Student: The target is the nucleotidyl transferase AbiEii/AbiGii toxin family protein from Candidatus Saccharibacteria.

Target sequence: MLLSRQPNRHAEYLIINEKIKTMNKEEVIKRLGELNFPKDEYYVLSGASLVLRGIREKCSDIDLCISEELFDKVRDRLGMTPDKINTCNFYHLSDSLEIVVDKKSRFNMNKGDDFNLKDLKTILAFKESRNLPKDQQDIINIKNYLRK

Starting minibinder: SLLEILRGMSPEDRRRVLRILADRLARKAYEHMPHLVIEIYKLFREYVEGGMSLEEFLDFLDKMDKLIDAEAQ

All structures and binding outcomes here are computed predictions, not measurements.

Binder Lys42 forms salt bridges with target Asp61 and Asp63. Following p.Lys42Pro, how does predicted binding compare with the start?

Tutor: It is far worse, so the start remains the running best. No reliable pose emerges. Proline removes the charge and probably disrupts helix 3.

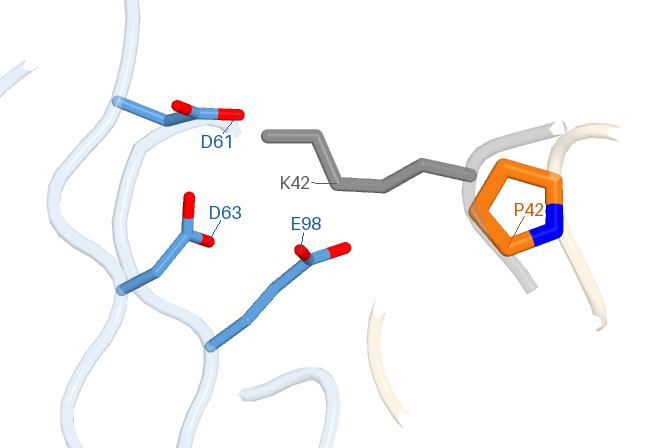
Substitution p.Lys42Pro, with the old side chain gray, the new orange, and target Asp61, Asp63 and Glu98 blue. Dashes in these pictures mark polar contacts in a single prediction; the discussion ignores those that don't recur across predictions.

Student: Binder Glu39, in helix 3, hydrogen-bonds to target Ser46, touches Phe126 and pairs with Arg130, though it lies near like-charged Asp63. Does predicted binding rise after p.Glu39Asp?

Tutor: No, it falls. Aspartate keeps target Ser46 and Phe126 but trades Arg130 for Lys118. Its shorter reach seems to give a poorer pairing in this design.

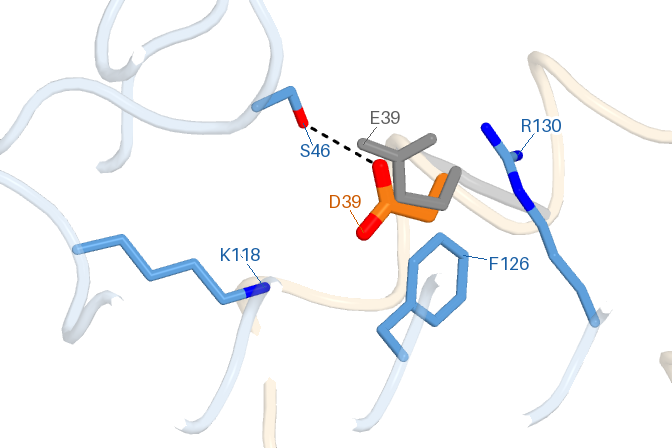
Substitution p.Glu39Asp with target Ser46, Lys118, Phe126 and Arg130.

Student: Further along helix 3, binder Glu46 pairs with target Lys134. Is the p.Glu46Lys variant predicted to bind more tightly?

Tutor: No, about as tightly, so it is not kept. Like charges now sit together. The bridge may matter little, or new contacts elsewhere may compensate.

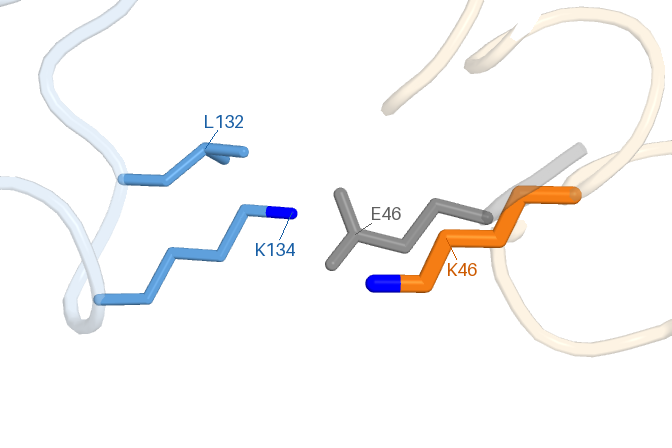
Substitution p.Glu46Lys with target Leu132 and Lys134.

Student: Binder Val37, in helix 3, nestles against target Cys88, Phe90 and Val100. Does p.Val37Thr improve complementarity?

Tutor: No, modelled binding worsens. Threonine retains only Cys88. It is similar in size, but its hydroxyl probably suits this nonpolar patch poorly.

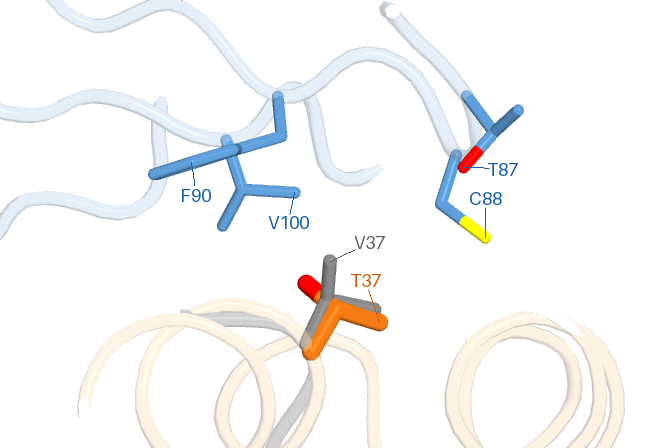
Substitution p.Val37Thr with target Cys88, Phe90 and Val100.

Student: Could p.Glu39Ile, replacing the binder's partner for target Ser46, Phe126 and Arg130, boost affinity?

Tutor: No, it is expected to reduce binding. Isoleucine still touches Phe126, but cannot supply the hydrogen bond or salt bridge, which likely explains the drop.

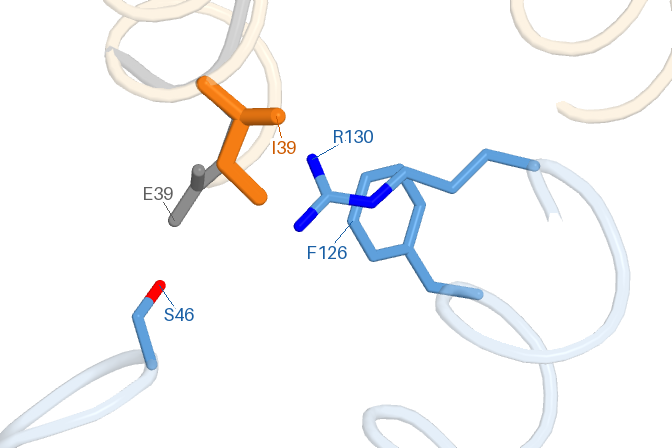
Substitution p.Glu39Ile, with the old binder overlaid on the new pose, beside target Ser46, Phe126 and Arg130.

Student: Next, p.Lys42Glu reverses the binder charge facing target Asp61 and Asp63. Gain, loss or wash?

Tutor: A predicted loss. Glutamate finds no lasting contact, presumably because those aspartates repel it.

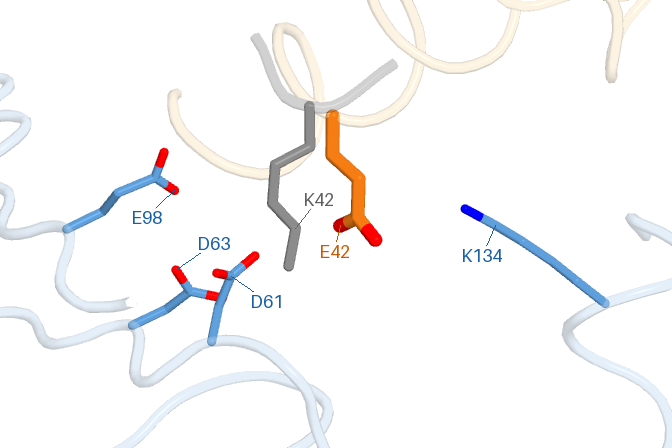
Substitution p.Lys42Glu with target Asp61, Asp63, Glu98 and Lys134.

Student: With p.Glu39Met, a flexible, neutral chain replaces the binder acid that meets target Ser46 and Arg130. How does it compare with the running best?

Tutor: It is predicted to bind worse. Like isoleucine, methionine holds only target Phe126, suggesting that length cannot replace the polar contacts.

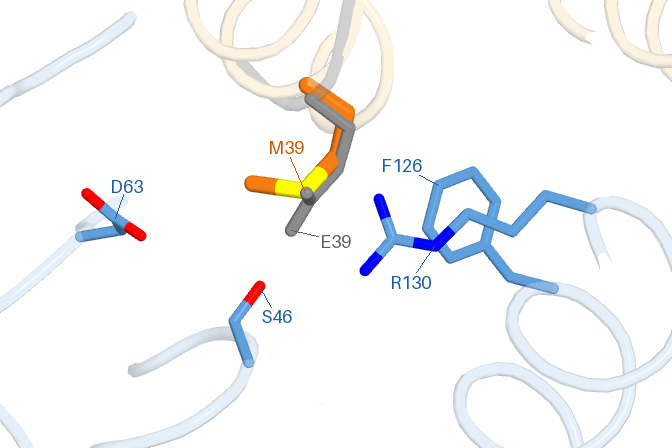
Substitution p.Glu39Met with target Ser46, Asp63, Phe126 and Arg130.

Student: With p.Lys42Tyr, a ring replaces the binder's link to target Asp61 and Asp63. Does computed binding rise?

Tutor: No, it falls steeply. Tyrosine only grazes Asp61. The lost salt bridges probably matter, though the contacts don't explain why it fares worse than glutamate.

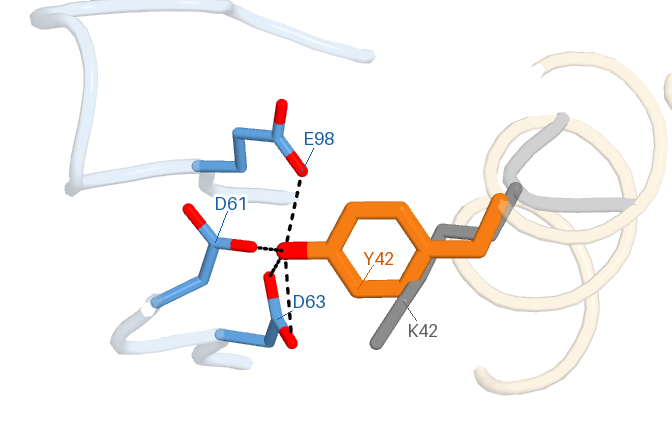
Substitution p.Lys42Tyr with target Asp61, Asp63 and Glu98.

Student: The p.Val37Leu variant enlarges the binder residue against target Cys88, Phe90 and Val100. Is it predicted to bind more tightly?

Tutor: No, less tightly. Leucine keeps only Cys88, as threonine does, so this patch apparently selects for shape as well as hydrophobicity.

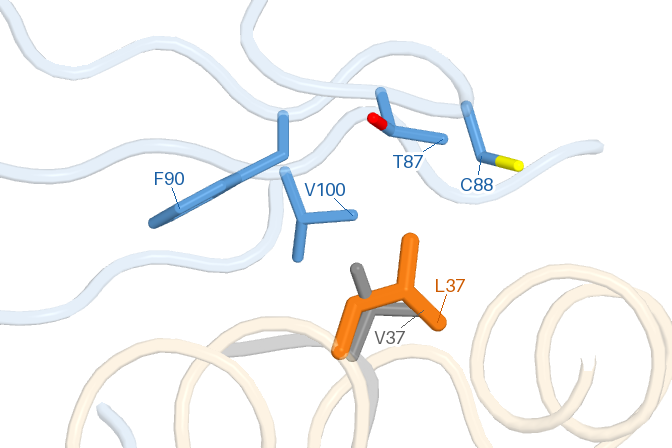
Substitution p.Val37Leu with target Cys88, Phe90 and Val100.

Student: Binder Leu67, in helix 4, just brushes target Phe126. Does p.Leu67Phe improve the fit?

Tutor: Yes, predicted binding improves, and this becomes the running best. Phenylalanine lies against target Ala125, Phe126 and Ser129. Contacts also shift elsewhere, but the likely benefit is a ring covering helix surface that leucine hardly reaches.

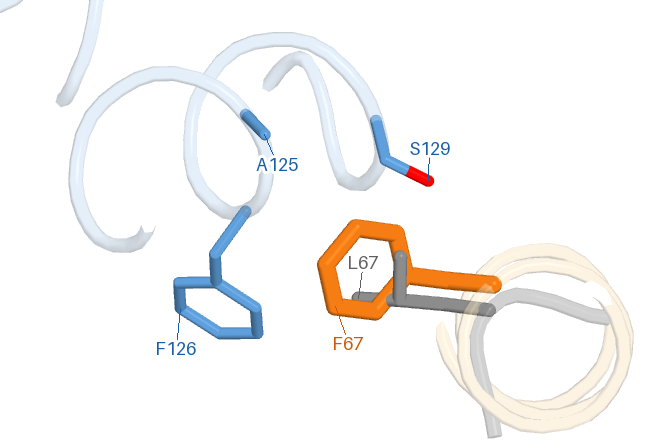
Substitution p.Leu67Phe with target Ala125, Phe126 and Ser129.

Student: Binder Arg19, in helix 2, skims target Asn86. Could p.Arg19Gln boost affinity?

Tutor: No, binding is expected to stay level, and arginine remains. Glutamine makes no stable contact, but there is probably little to lose.

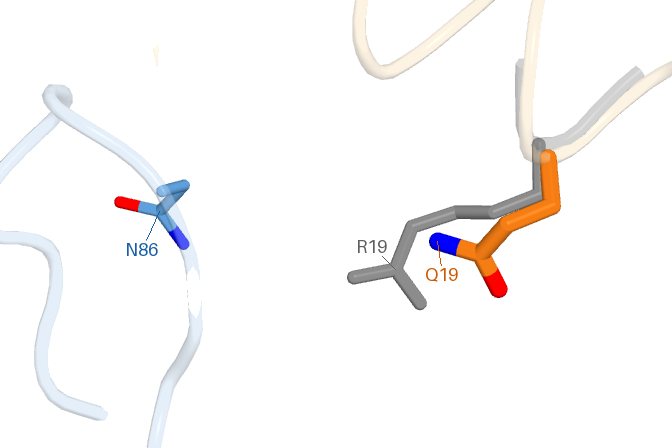
Substitution p.Arg19Gln with target Asn86.

Student: Binder Tyr30, in helix 2, rests on target Cys88, Asn89 and Val100, hydrogen-bonding to Asn89 and the backbone of Val101 and Lys103. Is p.Tyr30Arg a gain, loss or wash?

Tutor: A computed loss. Arginine keeps Cys88 and makes a backbone hydrogen bond to target Arg106, but apparently cannot replace tyrosine's combination of ring packing and hydrogen bonding.

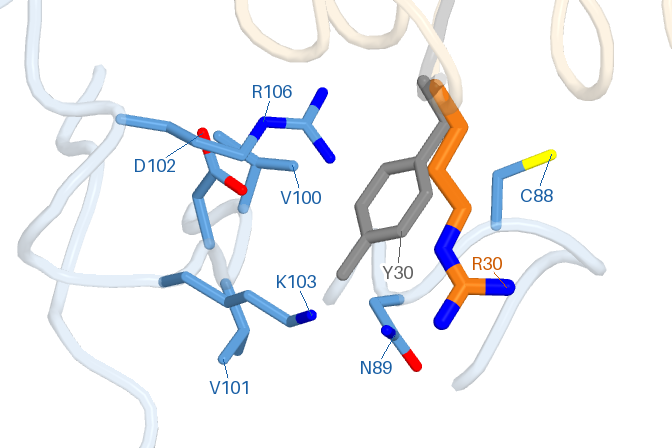
Substitution p.Tyr30Arg with target Cys88, Asn89, Val100, Val101, Lys103 and Arg106.

Student: Binder Leu43, in helix 3, touches target Leu132. Following p.Leu43Asp, how does the binder compare?

Tutor: It is predicted to bind better, so Asp43 joins Phe67 in the running best. Aspartate forms salt bridges with target Arg130 and Lys134, while binder Glu46 loses its bridge to Lys134. An acid seems to suit this basic patch better than leucine does.

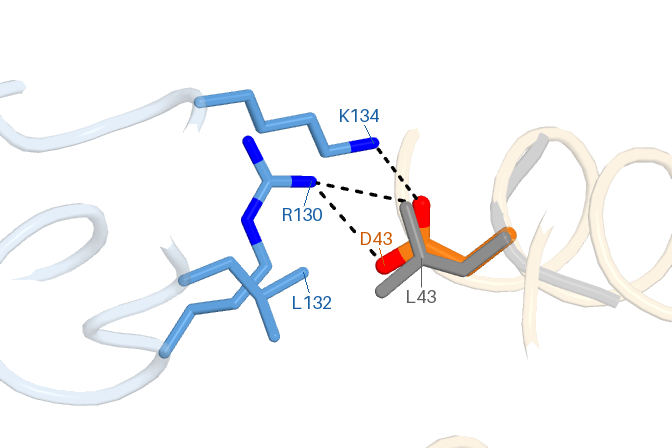
Substitution p.Leu43Asp with target Arg130, Leu132 and Lys134.

Student: Binder Tyr41, in helix 3, leans on target Phe90. Does modelled binding rise after p.Tyr41Met?

Tutor: No, it stays about flat, and tyrosine is retained. Methionine also reaches Phe90, so that contact probably needs no ring.

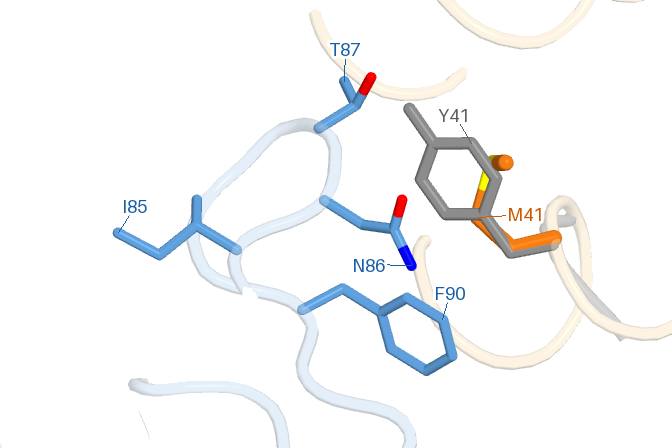
Substitution p.Tyr41Met with target Ile85, Asn86, Thr87 and Phe90.

Student: Binder His35, early in helix 3, touches target Leu45 and Lys118, hydrogen-bonding to the latter. Is the p.His35Trp variant predicted to bind more tightly?

Tutor: Yes, more tightly, and it becomes the running best. Tryptophan keeps those neighbours and adds target Thr122 and Phe126. The broader packing likely outweighs the lost hydrogen bond.

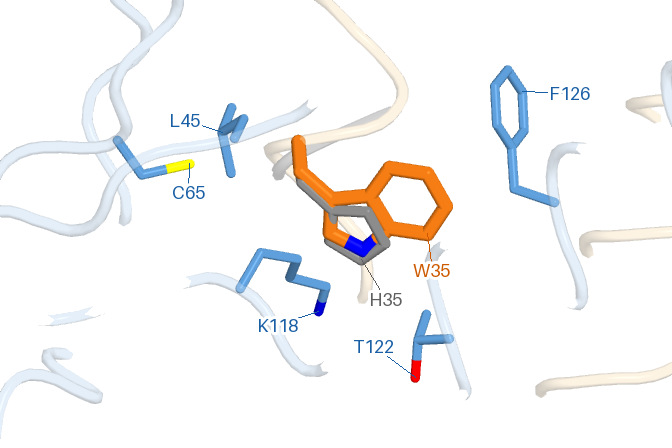
Substitution p.His35Trp with target Leu45, Lys118, Thr122 and Phe126.

Student: Binder Glu39 still engages target Ser46, Phe126 and Arg130. Does p.Glu39Asp improve complementarity in this background?

Tutor: No, predicted binding is essentially unchanged, and glutamate stays. Aspartate keeps only Phe126, yet the earlier penalty is gone. Perhaps binder Asp43, which also pairs with Arg130, makes the loss affordable, though no variant isolates that.

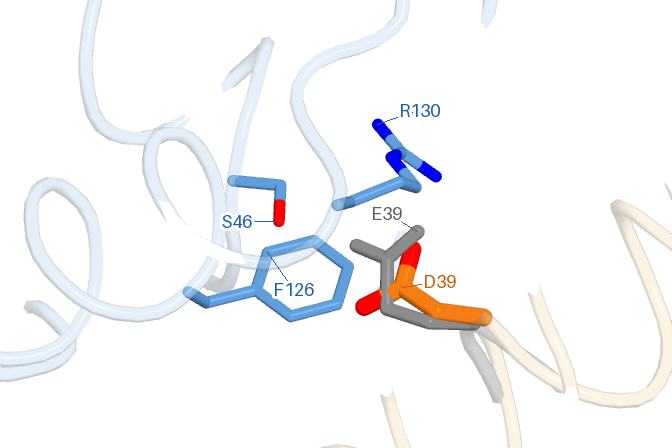
Substitution p.Glu39Asp with target Ser46, Phe126 and Arg130.

Student: Binder Phe67 covers target Ala125, Phe126 and Ser129. Could p.Phe67Thr boost affinity?

Tutor: No, it is expected to reduce binding. Threonine scarcely reaches Ser129, supporting the idea that this position benefits from a large nonpolar side chain.

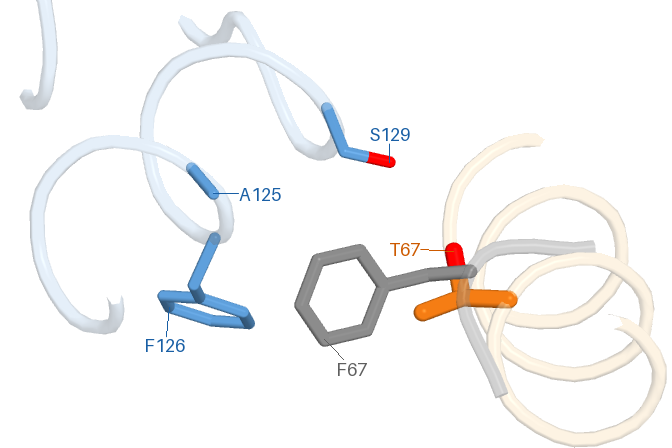
Substitution p.Phe67Thr with target Ala125, Phe126 and Ser129.

Student: Binder Arg19 now lightly touches target Ile85. Quick check on p.Arg19Asn: gain, loss or wash?

Tutor: A predicted wash, so it is not kept. Asparagine sits against Ile85 and hydrogen-bonds to its backbone, which may merely replace a bond to water.

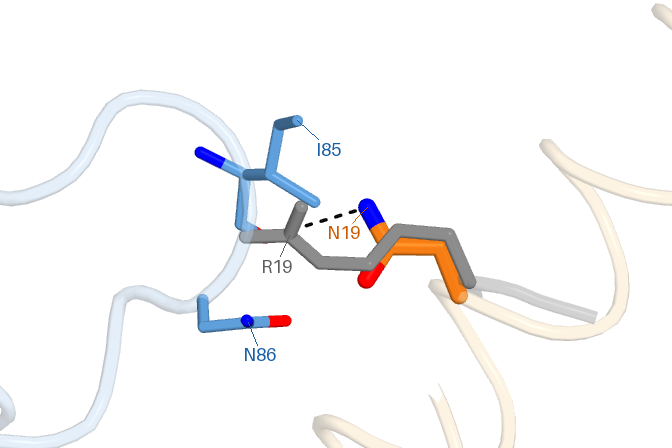
Substitution p.Arg19Asn with target Ile85 and Asn86.

Student: Binder Glu31, in helix 2, lies against target Lys104 in a salt bridge. How does p.Glu31Leu compare with the running best?

Tutor: It is predicted to bind comparably, and glutamate stays. Leucine makes only glancing contact with Lys104, so that bridge probably contributes little.

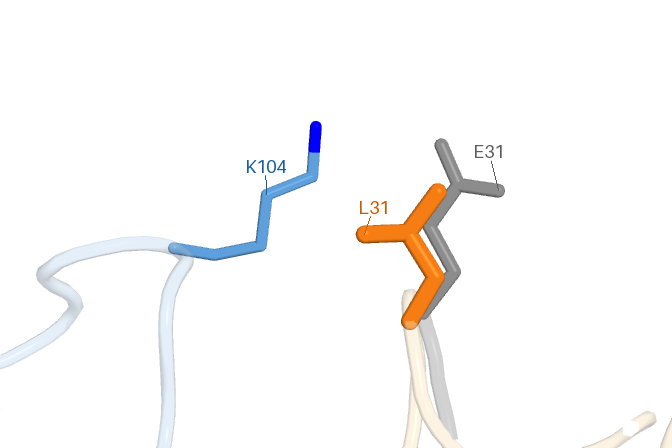
Substitution p.Glu31Leu with target Lys104.

Student: Which design is best overall?

Tutor: The one carrying p.Leu67Phe, p.Leu43Asp and p.His35Trp. It is predicted to bind far better than the start, with a confidently modelled interface.

Final sequence: SLLEILRGMSPEDRRRVLRILADRLARKAYEHMPWLVIEIYKDFREYVEGGMSLEEFLDFLDKMDKFIDAEAQ

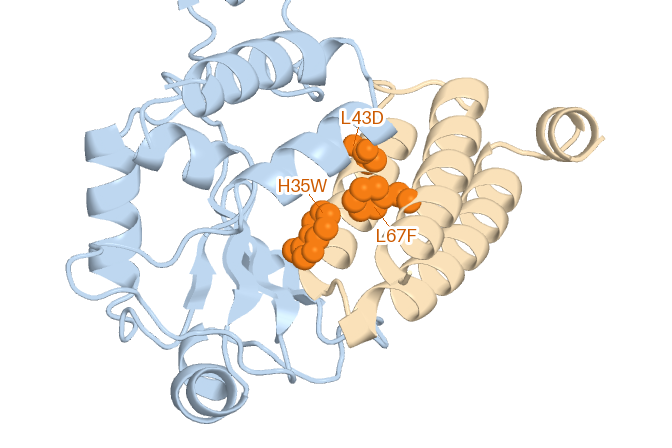
The final complex, with the target pale blue, the binder pale orange and side chains that differ from the start as orange spheres.

Student: What does this target want from a binder?

Tutor: The predictions favor large aromatics around target Phe126, namely tryptophan at binder position 35 and phenylalanine at 67. They also favor matched charges along helix 3: binder Lys42 facing target Asp61 and Asp63, and binder Asp43 facing target Arg130 and Lys134. Glutamate is the safest choice at binder position 39, although aspartate is tolerated in the final background. Around target Cys88 and Val100, they prefer the binder's compact Val37 and the ring and hydroxyl of its Tyr30.

In the binder, they disfavor proline, glutamate or tyrosine at 42, nonpolar replacements at 39, threonine or leucine at 37, arginine at 30 and a small residue like threonine at 67. Positions 19, 31, 41 and 46 accept the substitutions tried with little predicted change.